Minibinder variants against a Bacillales Nudix hydrolase domain-containing protein

The target was a Nudix hydrolase domain-containing protein from Bacillales.

Target sequence: MADYISDLRAMVGNARVIVNGACVMVFDGEGRLLLQQRRDNGLWGLPGGLMELGEKIEDTARREVWEETGLRLGKLEFFGVYSGKERFVDLPNGHQLAMVRFAFTCREYSGTLQAQPDESLAVGWFALDDLPENLFPNQQEVIDDLLSGKPTPILD

Starting binder sequence: PSLVERLFAQAMRLARQLTPEQRAEMEGRALRARETFRRRMRRYAAQIRAAEGGDGVMLRFYRSFARRFRSASENILRLIIARIRRMIAADRAQ

All structures and binding outcomes here were predicted computationally, and none was measured.

Trial 1, Asn75Trp in binder helix 3, gave a much worse predicted binder than the starting design, which served as the initial reference. Asn75 had rested against target Leu147 and hydrogen-bonded to its backbone. The tryptophan variant could not be placed reliably on the target, perhaps because the large ring could not reproduce that short polar contact.

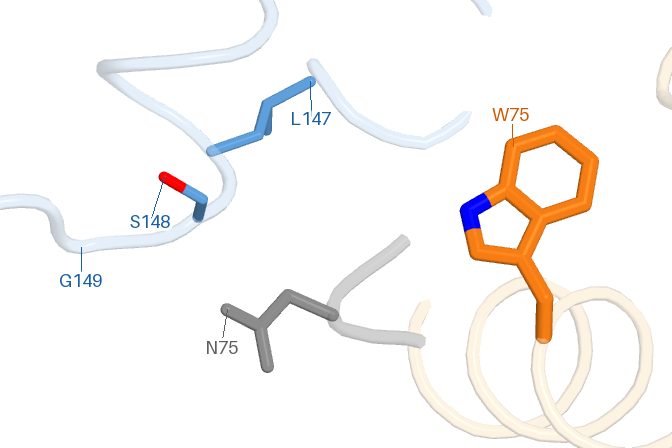
Asn75Trp overlaid on the reference pose, with the old side chain in gray, the new one in orange and target Leu147, Ser148 and Gly149 in blue. These views use one predicted model apiece and draw its polar contacts as dashes; only those that persist from model to model count as bonds in the text.

In trial 2, Leu79Phe in helix 3 greatly weakened predicted binding. Leu79 had made a hydrophobic contact with target Leu128, whereas the variant had no dependable binding pose. Phenylalanine is also hydrophobic, which suggested that size or shape mattered here.

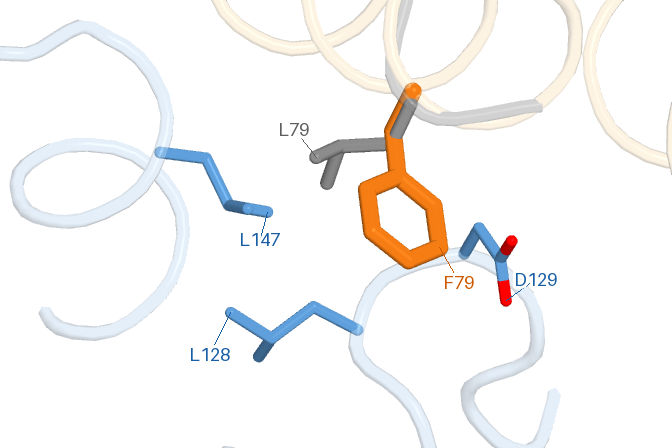
Leu79Phe overlaid on the reference pose, beside target Leu128, Asp129 and Leu147.

With Ala72Lys in helix 3, binding in trial 3 was predicted to be much weaker than for the reference. Ala72 had sat against target Asp144 and Leu147, and no convincing complex emerged with lysine. Although lysine can pair with aspartate, there was probably too little room for its long side chain.

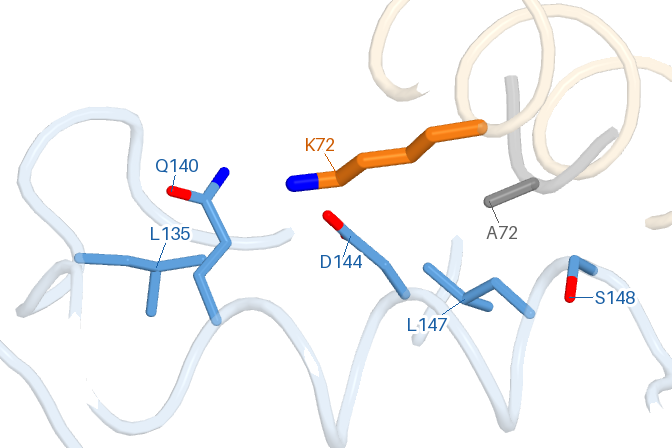
Ala72Lys with target Leu135, Gln140, Asp144, Leu147 and Ser148.

Trial 4, Phe69Leu in helix 3, gave a better predicted binder, which became the reference. Both side chains only grazed target Asp144, so the local contacts did not explain the gain. Elsewhere, binder Met58 came into contact with target Lys85 and Glu86, possibly reflecting a small change in how the helix sat.

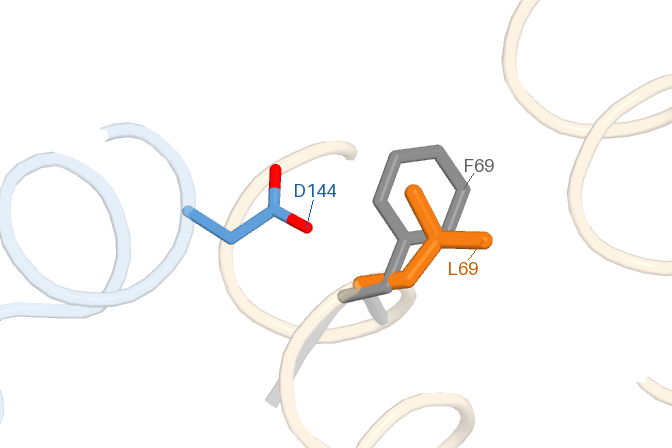
Phe69Leu beside target Asp144.

In trial 5, Leu79Ser sharply weakened modelled binding. Serine lost the contact with target Leu128 and found no stable substitute. Binder Arg29 and Ile76 gained packing against target Asp129, but Arg29 lost its packing and salt bridge with target Asp130, and binder Met58 left target Lys85. Together with the phenylalanine result, this suggested that position 79 needed a medium-sized aliphatic side chain.

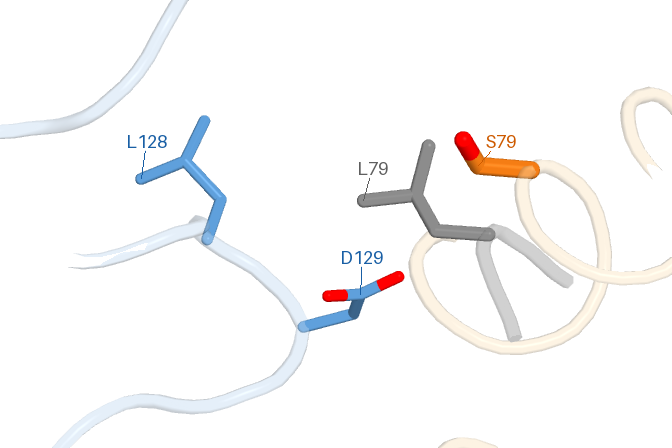
Leu79Ser with target Leu128 and Asp129.

With Ile76Val in helix 3, computed binding in trial 6 was much stronger than for the reference, and the substitution was carried forward alongside Phe69Leu. In the reference, Ile76 had contacted only target Leu147, whereas Val76 lay against both Leu147 and Asp129. Valine keeps the branched, hydrophobic character with one carbon fewer, which may have let the helix settle more snugly.

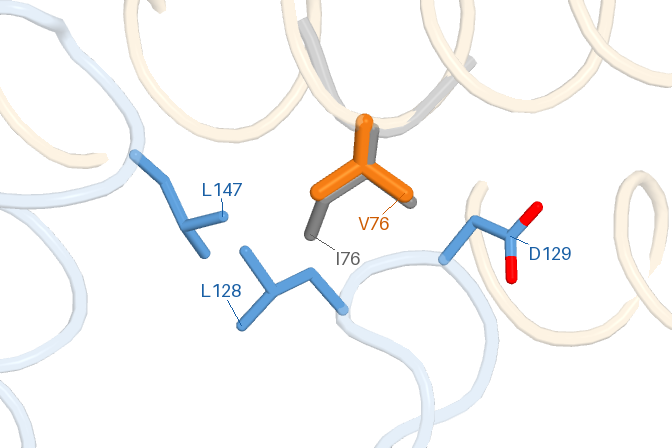
Ile76Val with target Leu128, Asp129 and Leu147.

Trial 7, Asn75Leu, produced a variant expected to bind far worse. In the reference, Asn75 hydrogen-bonded to the backbone of target Leu147 and Ser148. Leucine is similar in size but its side chain cannot form such bonds, and the variant's placement was uncertain. Since tryptophan had also fared badly, loss of the amide seemed a likelier shared cause than bulk alone.

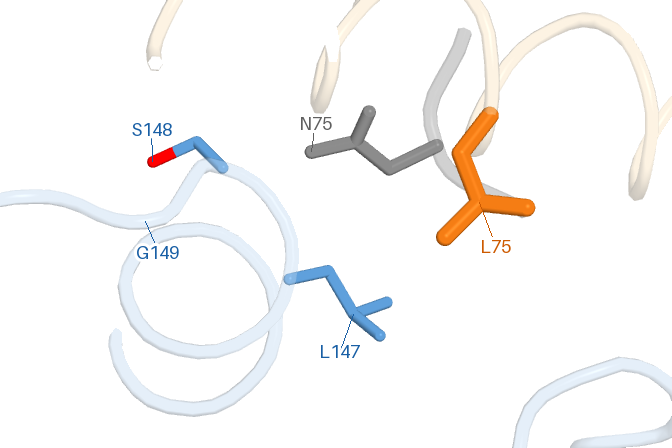
Asn75Leu with target Leu147, Ser148 and Gly149.

In trial 8, Arg68Tyr in helix 3 greatly reduced predicted affinity. Arg68 had formed salt bridges with target Glu141, Asp145 and Asp156, despite lying near the target's positively charged Arg87 and Lys150. Tyrosine simply leaned against Lys150. Binder Asn75 also lost its hydrogen bond to target Ser148, and binder Met58 its contact with target Lys85. The attraction of arginine to the acidic cluster apparently outweighed any repulsion from its neighbors.

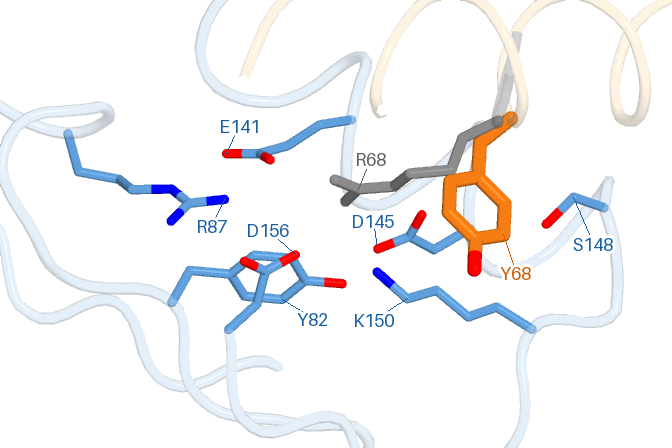
Arg68Tyr with target Tyr82, Arg87, Glu141, Asp145, Ser148, Lys150 and Asp156.

With Arg40His in helix 2, modelled binding in trial 9 was much weaker than for the reference. Arg40 had packed against and hydrogen-bonded to target Gln140 while forming a salt bridge with target Asp144. Histidine kept only the hydrogen bond, and binder Met58 again lost target Lys85. Being shorter and mostly uncharged, histidine probably lacked both the reach and the charge that suited this site.

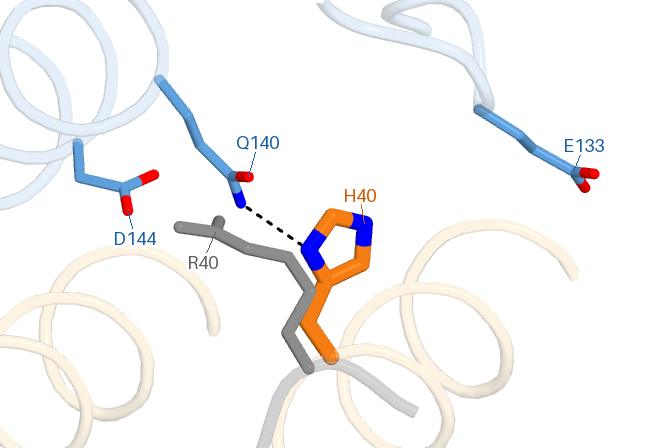
Arg40His with target Glu133, Gln140 and Asp144.

Trial 10, Ala72Trp, yielded a far worse predicted binder. Where alanine had fitted against target Asp144 and Leu147, tryptophan left the binder without a reliable pose. A flexible, charged side chain and a rigid aromatic one had now fared alike, pointing to limited space at position 72.

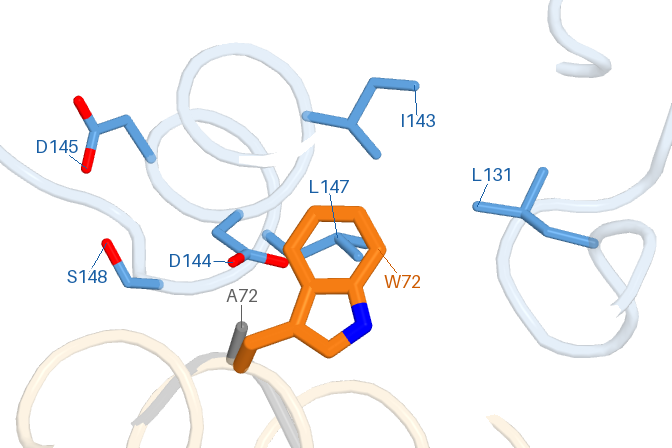
Ala72Trp overlaid on the reference pose, among target Leu131, Ile143, Asp144, Asp145, Leu147 and Ser148.

In trial 11, Arg29Glu in helix 2 severely weakened computed binding. Arg29 had formed salt bridges with target Asp129 and Asp130 and rested against the latter. No trustworthy arrangement was found for the variant. Reversing the charge presumably replaced attraction to this acidic loop with repulsion.

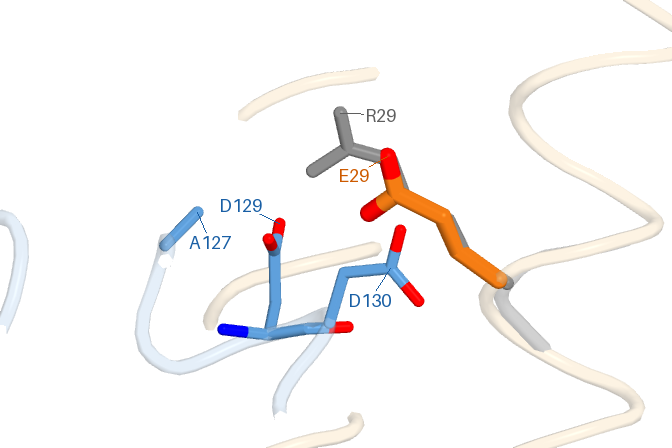
Arg29Glu overlaid on the reference pose, beside target Ala127, Asp129 and Asp130.

With Phe65Leu in helix 3, predicted binding in trial 12 was stronger than for the reference, and this variant took its place. Phe65 had lain against target Glu86, while Leu65 only brushed target Glu141. However, binder Val57 gained contact with target Glu86, and binder Phe61 with target Arg87 and Glu141, although binder Met58 lost target Lys85. Removing the ring may have helped by letting neighboring residues approach the target.

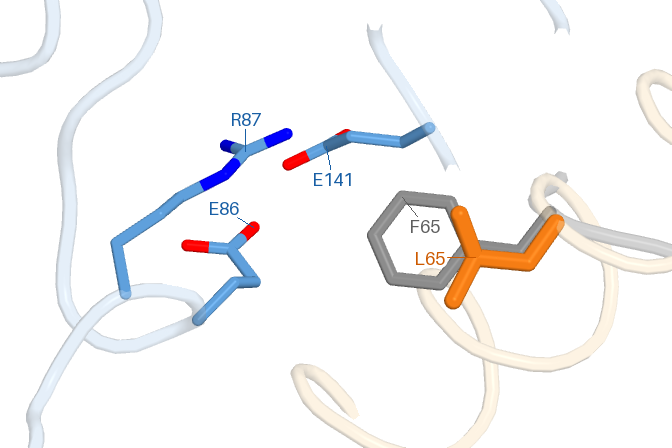
Phe65Leu with target Glu86, Arg87 and Glu141.

Trial 13, Phe61Tyr in helix 3, was predicted to be a roughly neutral change and was not kept. Both rings packed against target Glu86, Arg87 and Glu141, and tyrosine added a hydrogen bond to Glu141. That bond brought no evident benefit, perhaps because it only replaced bonds that the same groups would otherwise make with water.

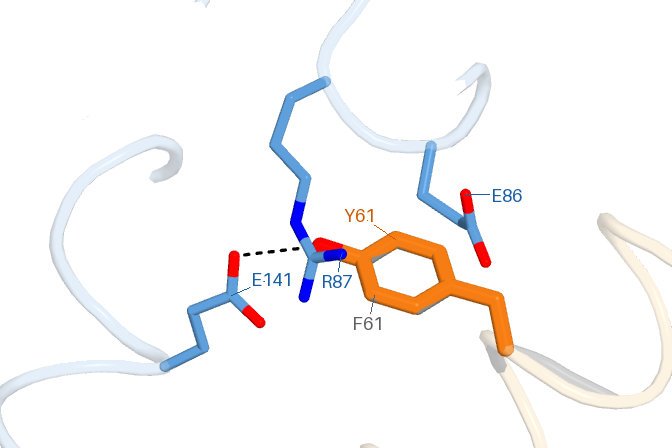
Phe61Tyr with target Glu86, Arg87 and Glu141.

In trial 14, Arg39Met in helix 2 had essentially no effect on modelled binding, and the reference was retained. Arg39 had formed a salt bridge with target Glu133, whereas methionine made no persistent contact. This ion pair therefore seemed to contribute little, as is common for salt bridges exposed to solvent.

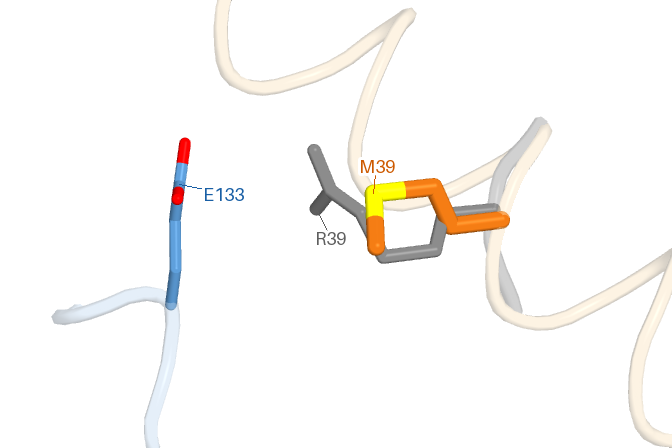
Arg39Met beside target Glu133.

With Ile80Arg in helix 3, binding in trial 15 was expected to be weaker than for the reference. Arginine preserved isoleucine's packing against target Asp129 and added both a salt bridge to it and a hydrogen bond to its backbone. Binder Leu79, however, lost contact with target Leu128. That hydrophobic contact may have been worth more than the new polar ones, consistent with the results at position 79.

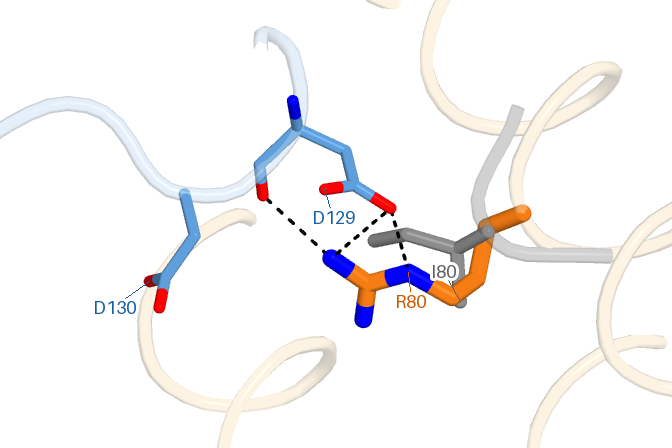
Ile80Arg with target Asp129 and Asp130.

The best design overall was the trial 12 variant, Phe65Leu/Phe69Leu/Ile76Val. It was predicted to bind far better than the starting design, and its interface was modelled with confidence.

Final binder sequence: PSLVERLFAQAMRLARQLTPEQRAEMEGRALRARETFRRRMRRYAAQIRAAEGGDGVMLRFYRSLARRLRSASENVLRLIIARIRRMIAADRAQ

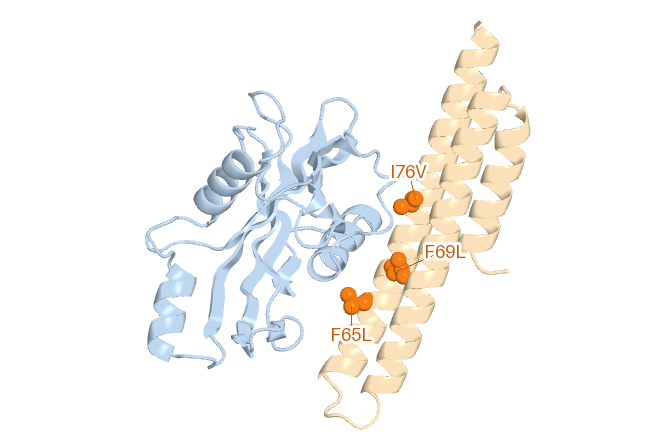
The final complex, with the target in pale blue, the binder in pale orange and the Phe65Leu/Phe69Leu/Ile76Val side chains as orange spheres.

Overall, the predictions favored a binder that met the target's acidic surface with long, positively charged side chains. Binder Arg29 paired with the target's Asp129 and Asp130 loop, and Arg68 with its Glu141, Asp145 and Asp156 cluster. Binder Arg40 reached target Gln140 and, in some models, Asp144. Binder Arg39 appeared dispensable, while the salt bridges from binder Arg32, Asp55 and Arg83 went untested.

Along helix 3, the predictions favored a close fit from modest side chains: a tiny Ala72 against target Asp144 and Leu147, the Asn75 amide on the target backbone at Leu147 and Ser148, a compact Val76 against target Asp129 and Leu147, and an aliphatic Leu79 on target Leu128. Leucine was preferred to phenylalanine at binder positions 65 and 69, and either phenylalanine or tyrosine served at 61. The changes to avoid, on these predictions, were bulk at 72, loss of the amide at 75, an aromatic or small polar residue at 79, loss of the positive charge at 29, 40 or 68, and new polar contacts at 80 that came at the expense of neighboring hydrophobic packing.